# Mutating a minibinder against a phage head-tail connector

We start with a 66-residue minibinder that lays a β-sheet against its target, a phage gp6-like head-tail connector protein from Roseobacteraceae, or possibly one domain of it.

Target sequence: MKNLTTAALGPVTKAEFKRAIHMLEIETDDDDLIDGLIASATAVVDTATAHPMVAADFEFDVPVGCWRRWWFPVRPVNSVSKVEWQDADGVWQGAGPGAAQLLRPHDEPQLVVPADLAASLRTAQAVRVTANAGGAPTQQHRQAVIMMVKEWRDAGIALDGVVPAELSFPIRALIKQVRYRRPEVVC

Starting binder: MFDIERAKNATLITADTPNDTYKAAFVPRPDGKKYLIIVDSDDTVFKFRVDDEDDALEKLEEFVSR

Predicted starting complex, target first:
């Protein structure tokens, strides 16, 4: 059984953050703040890089007209488990693993639907795909989280506050090094 | 209209407007609080406390329409 308490905070742990800024583990006055800031920074980095740092199952809404080839909005994509479509009566139909092909040329994951499945999808009212995506964060992902938490803590940013935050140049540089740029869709 | 991608514990949203492309996430936290995170093309980050996913989508619509 996996310990879910550590996984809920993403791949950067509170202990890792404390070591990175030379804080002793016995200094616990800021623990709740640090946990919240790590969660926030992880969400920002996941979003900005289009790379979820913790692998999870995602459900994707596939746009109308992209039934043959569709690029995922995130990377990496590890597997595709379901392709589902809503038929003319509004009833969800589905196909299991292997119904569509996952390709990853140049680390740009795409779903390719074979012709027989494409015929079913052509008249669909909606299409959704379930895929496992994310994981394998780089050191740049981890460092961006750590630096962001440090900057926010040093600035006294409250967990619940609405504070416009322009990311500092070093953090933006880290994000740009690892950011997934989804291919322009020809569809 | 938004491109929406849903996971068990997060919803990712891409909003293309005439002026910019925004990436956003609806993020529920373990403590029960929920947030909308928005990142623009210049990596400016906006964070809003929200009540649920519908509230997050409504606030994103207001944000991109300004």
């Amino acid at each position: 059984m996996k310990n879910l308490t550590t996984a809920a905070l993403g791949p950067v742990t509170k202990a890792e953050f404390k070591r990175a800024i030379h804080m002793l583990e016995i200094e616990t006055d800021d623990d709740d703040l640090i946990d919240g800031l790590i969660a926030s920074a992880t969400a920002v980095v996941d979003t900005a890089t289009a790379h979820p740092m913790v692998a999870a199952d995602f459900e994707f809404d596939v746009p109308v007209g992209c039934w043959r080839r569709w690029w995922f909005p995130v990377r990496p994509v590890n597997s595709v488990s379901k392709v589902e479509w809503q038929d003319a009566d509004g009833v969800w139909q589905g196909a299991g693993p292997g119904a569509a092909q996952l390709l990853r040329p140049h680390d740009e994951p795409q779903l390719v639907v074979p012709a027989d499945l494409a015929a079913s999808l052509r008249t669909a009212q909606a299409v959704r795909v379930t895929a496992n995506a994310g994981g394998a964060p780089t050191q740049q992902h981890r460092q961006a989280v750590i630096m962001m938490v440090k900057e926010w803590r040093d600035a006294g940013i409250a967990l619940d506050g609405v504070v416009p935050a322009e990311l500092s140049f070093p953090i933006r540089a880290l994000i740009k090094q690892v950011r997934y740029r989804r291919p322009e869709v020809v569809c | 209209m938004f491109d929406i991608e849903r996971a068990k514990n997060a919803t990712l949203i891409t909003a293309d407007t005439p002026n910019d492309t925004y990436k956003a996430a609806f993020v529920p936290r373990p403590d029960g609080k929920k947030y909308l995170i928005i990142v623009d093309s210049d990596d400016t980050v906006f964070k809003f406390r929200v009540d649920d996913e519908d509230d997050a989508l409504e606030k994103l619509e207001e944000f991109v329409s300004r």

We have no binding measurements, so every structure and effect here is a computed prediction.

The binder's first strand pairs with a target strand, through backbone hydrogen bonds from I4 and R6 to the target's D61 and E59. Across the sheet, binder K23, V27, I37 and V39 rest on the target helix carrying A43, V44, T47 and A48. On the fifth strand, binder V45 makes a backbone hydrogen bond to A165 in a target loop. Binder R6, K33 and D43 add salt bridges to target D61, D160 and R179, respectively.

## The rim of the interface

We begin with D3H, and predicted engagement of the target is essentially unchanged. Aspartate and histidine both only graze the target's P63 and R182, so this first-strand position seems to contribute little in the starting pose.

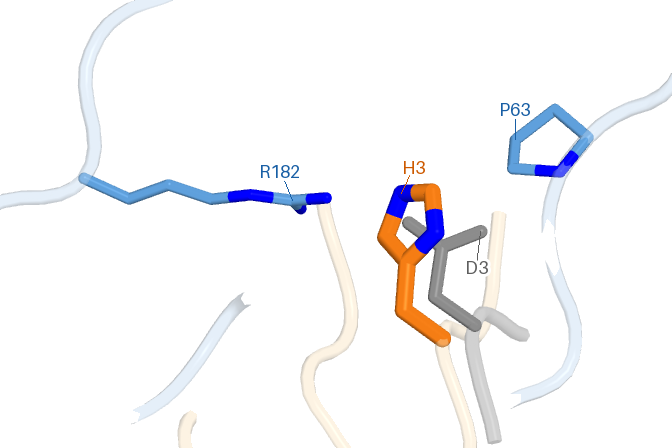
D3H beside target P63 and R182, with the old side chain gray, the new one orange and target residues blue. Dashes in these pictures mark polar contacts in a single prediction; the text counts only contacts that most of the models share.

R29S renders the binder neither more nor less potent in the prediction. On the third strand, arginine hydrogen-bonds to target S40, whereas serine just brushes G36. Binder P30 picks up target D35, and binder Y35 loses its hydrogen bond to D160. Apparently the design can spare both bonds.

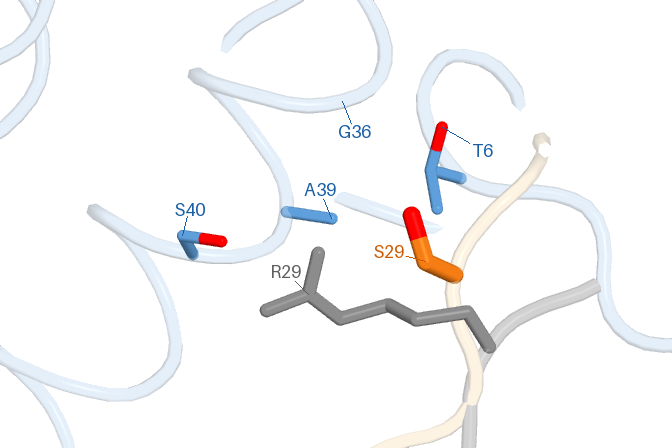
R29S with target T6, G36, A39 and S40.

## Along the helix and the neighboring loop

Next comes A24K/K33L/D43N. All told, it is predicted to bind more weakly, and it has no reliable placement on the target. Binder A24 was only skimming target T47, but K33 and D43 formed salt bridges with D160 and R179. Removing those charges may be the problem, though we cannot separate the three mutations.

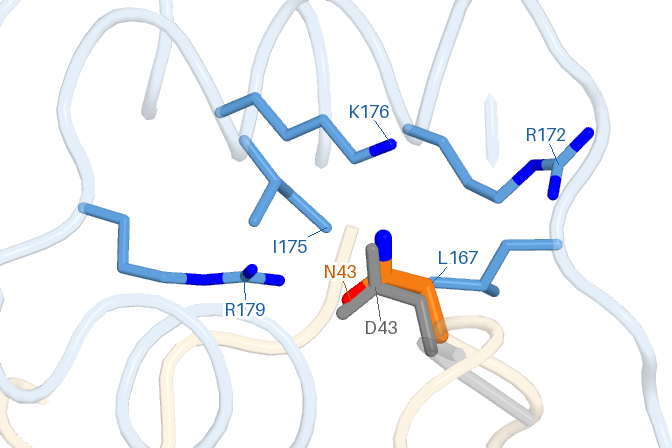
D43N laid onto the earlier design's pose, with target L167, R172, I175, K176 and R179.

With E5K/K23M/V45I, modelled engagement wanes, and the pose is again uncertain. Binder E5 lay against target F60 and P73, K23 against T47, and V45 against V44 and L167. A reversed charge, a lost charge or extra bulk could each be responsible.

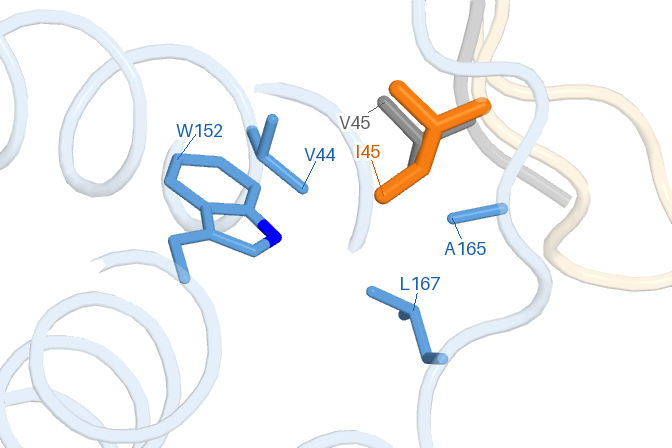
V45I with target V44, W152, A165 and L167.

F46K is expected to make the binder less potent. On the fifth strand, phenylalanine rests against target P164, and with lysine no convincing complex emerges. Aromatic rings pack well against proline, and a flexible, charged chain is probably a poor substitute.

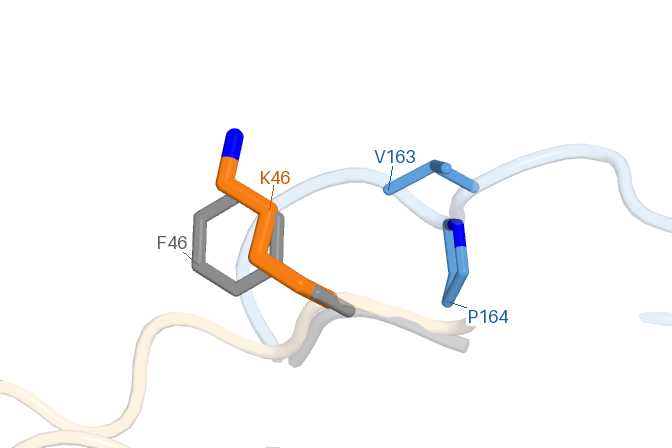
F46K near target V163 and P164.

Now R29W, which on balance is predicted to bind no differently. Tryptophan trades the hydrogen bond to target S40 for packing against S40, L159 and V163. Binder P30 gains target G36, while binder Y35 and F48 let go of D160 and V162. Position 29 evidently accepts charged, small and aromatic side chains.

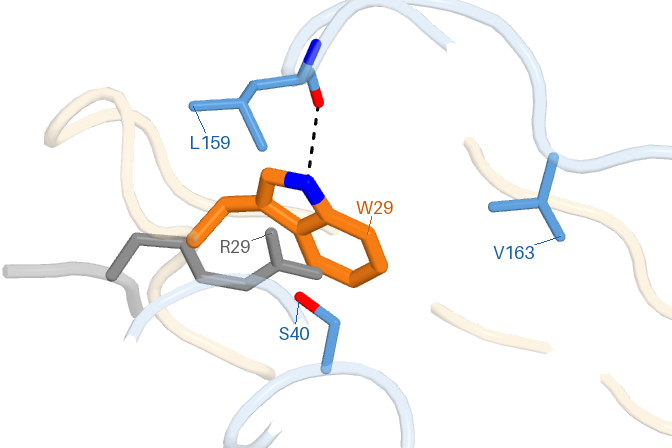
R29W, with the old binder laid onto the new pose, beside target S40, L159 and V163.

For Y35K/I37V/D42E, computed engagement falls, and the binder finds no dependable pose. On the fourth strand, Y35 hydrogen-bonded to target D160 and I37 packed against V44, while D42, in a loop, hardly reached R172. We have seen that hydrogen bond go without penalty, so lost packing is a plausible cause, but no mutation is isolated here.

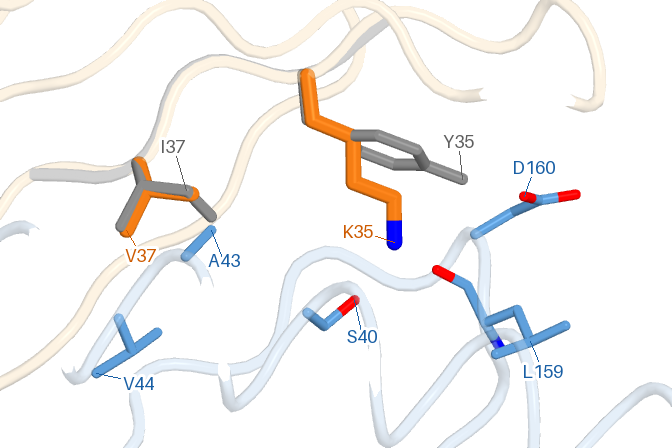
Y35K and I37V laid onto the earlier design's pose, with target S40, A43, V44, L159 and D160.

## Beside the paired strands

E5A renders the binder far more potent in the prediction. Glutamate lay against target F60 and P73, and alanine now sits against F58 and F60. Binder D3 gains packing on P73 and a salt bridge to R182, and binder L12 reaches P52, although V27 leaves A43. A methyl group probably suits this aromatic patch better than a carboxylate, which is costly to take out of water. This becomes the best design so far, and we build on it.

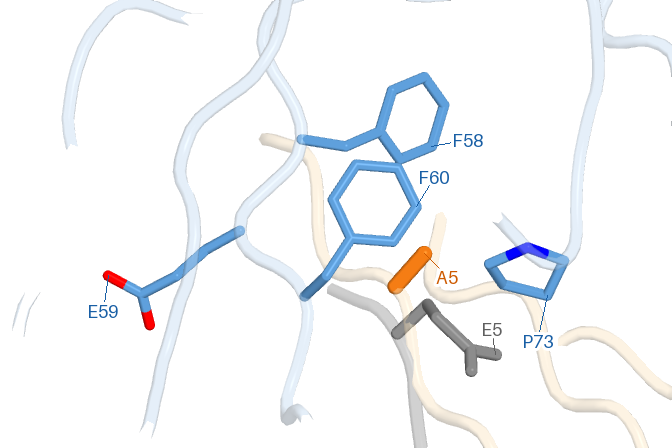
E5A with target F58, E59, F60 and P73.

We add T14I, on the second strand, and the mutant is predicted to bind much more weakly. Threonine only grazed target P73, whereas isoleucine packs against it. Binder K23 and V27 also gain contact with A50 and A43, while binder K47 loses a hydrogen bond it makes to S40 in the E5A design. These contacts do not readily explain so large a drop.

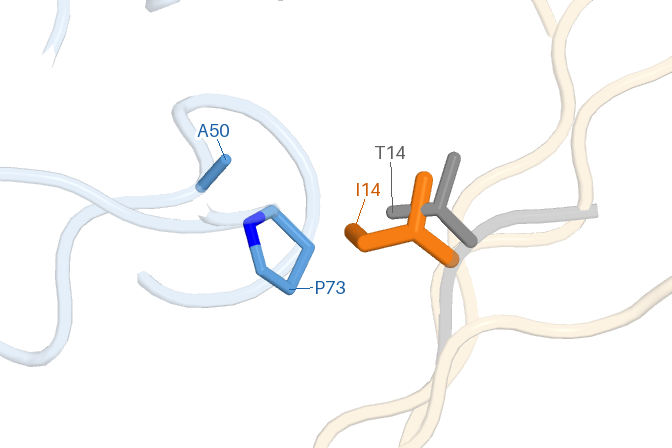
T14I beside target A50 and P73.

## Packing across the sheet

With A7Y/V39F/F46W, predicted engagement drops sharply, leaving no trustworthy pose. Binder A7 sat on target F58, V39 on T47 and A48, and F46 on P164. Each replacement is larger, so crowding is a reasonable guess, though we cannot say where.

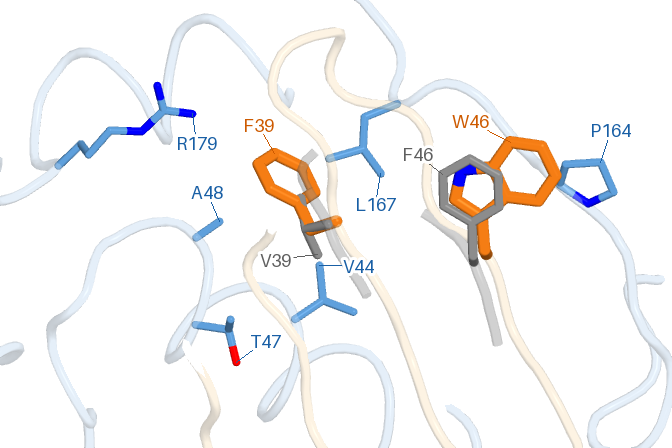
V39F and F46W with target V44, T47, A48, P164, L167 and R179.

A5Y/A24K/V45L is expected to leave the binder far less potent, and its placement is unresolved. Tyrosine puts a large ring where alanine met target F58 and F60. Lysine adds length and charge near T47, and leucine reshapes the side chain that fitted against V44 and L167. Any of these could upset a close fit.

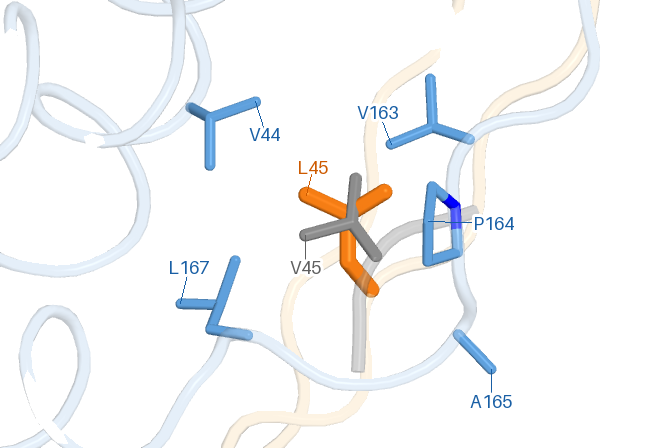
V45L with target V44, V163, P164, A165 and L167.

## Long side chains at the loop and helix

Take K47A next. Overall, it binds more weakly in the prediction. Lysine reaches from the fifth strand to hydrogen-bond with target S40, while alanine only brushes V162. Binder A25 also loses its packing on T47. The lysine's reach may help seat the sheet against the helix.

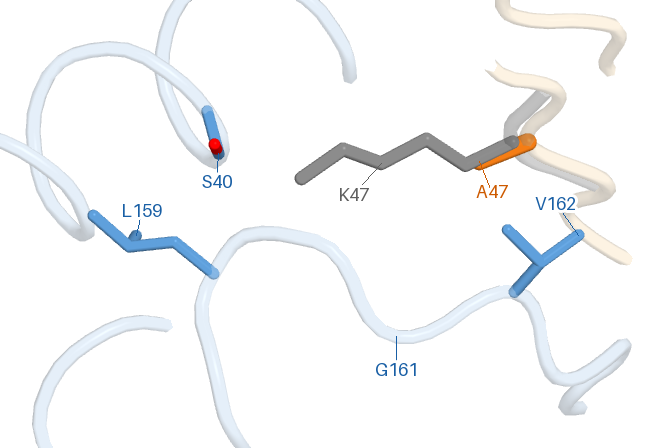
K47A with target S40, L159, G161 and V162.

With K33R, modelled engagement holds steady. Arginine keeps the salt bridge to target D160 and adds packing there, while binder D3 slips off P73. Either positive side chain seems to serve, and E5A alone remains the best design so far.

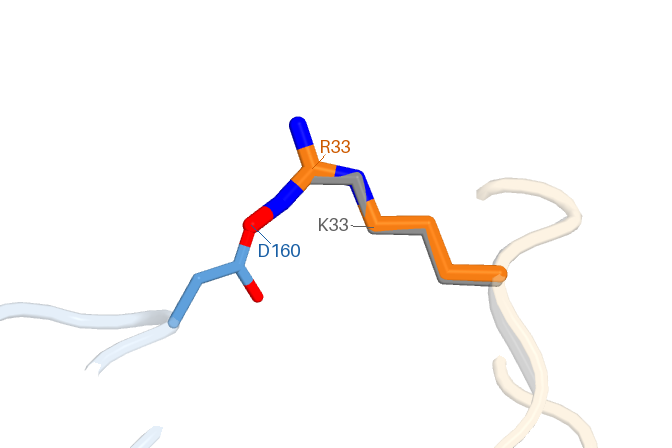
K33R beside target D160.

## The aromatic patch and its surroundings

A5M/D42R/F48I makes the binder much less potent in the prediction. Methionine keeps target F58 and F60 and extends to V74. Position 42 still only skims R172, and position 48 loses its faint contact with V162. Binder I4 gains packing on D61, but D3 leaves P73, and L12 leaves both P52 and F58. The longer methionine may prop the sheet away from the target, although the other mutations could contribute.

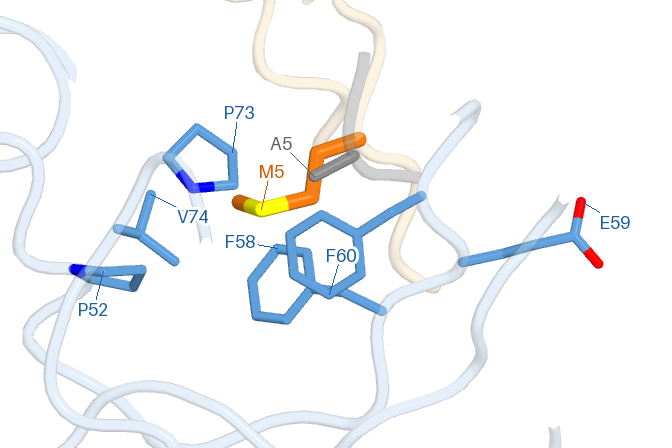
A5M with target P52, F58, E59, F60, P73 and V74.

Now consider L12F/T21I/K23R. All told, it is predicted to bind more strongly. On the second strand, phenylalanine keeps leucine's contacts with target P52 and F58 and adds D46. Position 21 makes no lasting target contact with either side chain. Arginine at 23 spreads from T47 to A48 and R179, despite bringing two positive charges close. Broader packing may outweigh that repulsion, but the credit belongs to the set, and we keep all three.

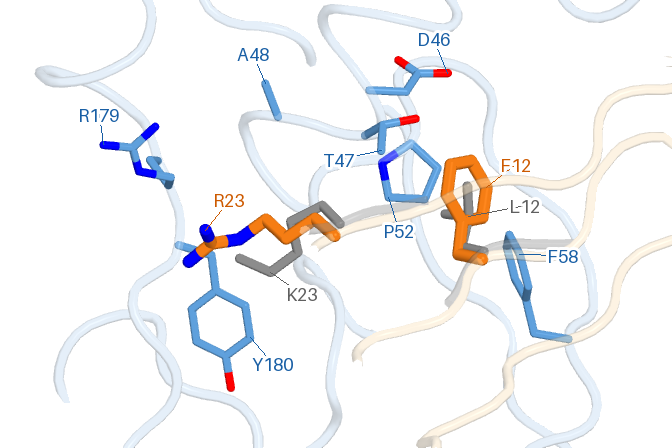
L12F and K23R with target D46, T47, A48, P52, F58, R179 and Y180.

## What this target wants

The best design overall is E5A/L12F/T21I/K23R. It is predicted to bind far more strongly than the start, with a confidently modelled interface.

Final binder: MFDIARAKNATFITADTPNDIYRAAFVPRPDGKKYLIIVDSDDTVFKFRVDDEDDALEKLEEFVSR

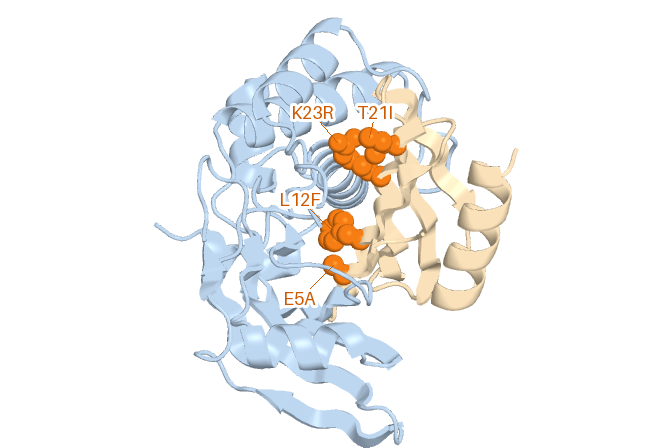
The final complex, with the target pale blue, the binder pale orange and side chains that differ from the start as orange spheres.

The predictions favor a sheet held by backbone hydrogen bonds at both edges, from binder I4 and R6 to the target strand and from V45 to the target loop. Beside target F60, they favor a small nonpolar residue at binder position 5, where alanine gives the clearest single gain. The best design also has A7 and F12 against target F58, and I37, V39, V45 and the long R23 against the helix.

Among charged residues, the predictions accept lysine or arginine at binder position 33, opposite target D160, and the best design retains R6 opposite D61 and D43 opposite R179. They prefer phenylalanine to lysine at 46 and lysine to alanine at 47, even though the final pose has K47 against target V163 and shows no firm F46 contact. Positions 3 and 29 look tolerant, at least in the starting design.

The predictions argue against isoleucine at binder position 14. They also suggest caution with bulkier residues at 5, 7, 24, 39 and 45, and with neutralizing 33 and 43, though that evidence comes only from combined mutations.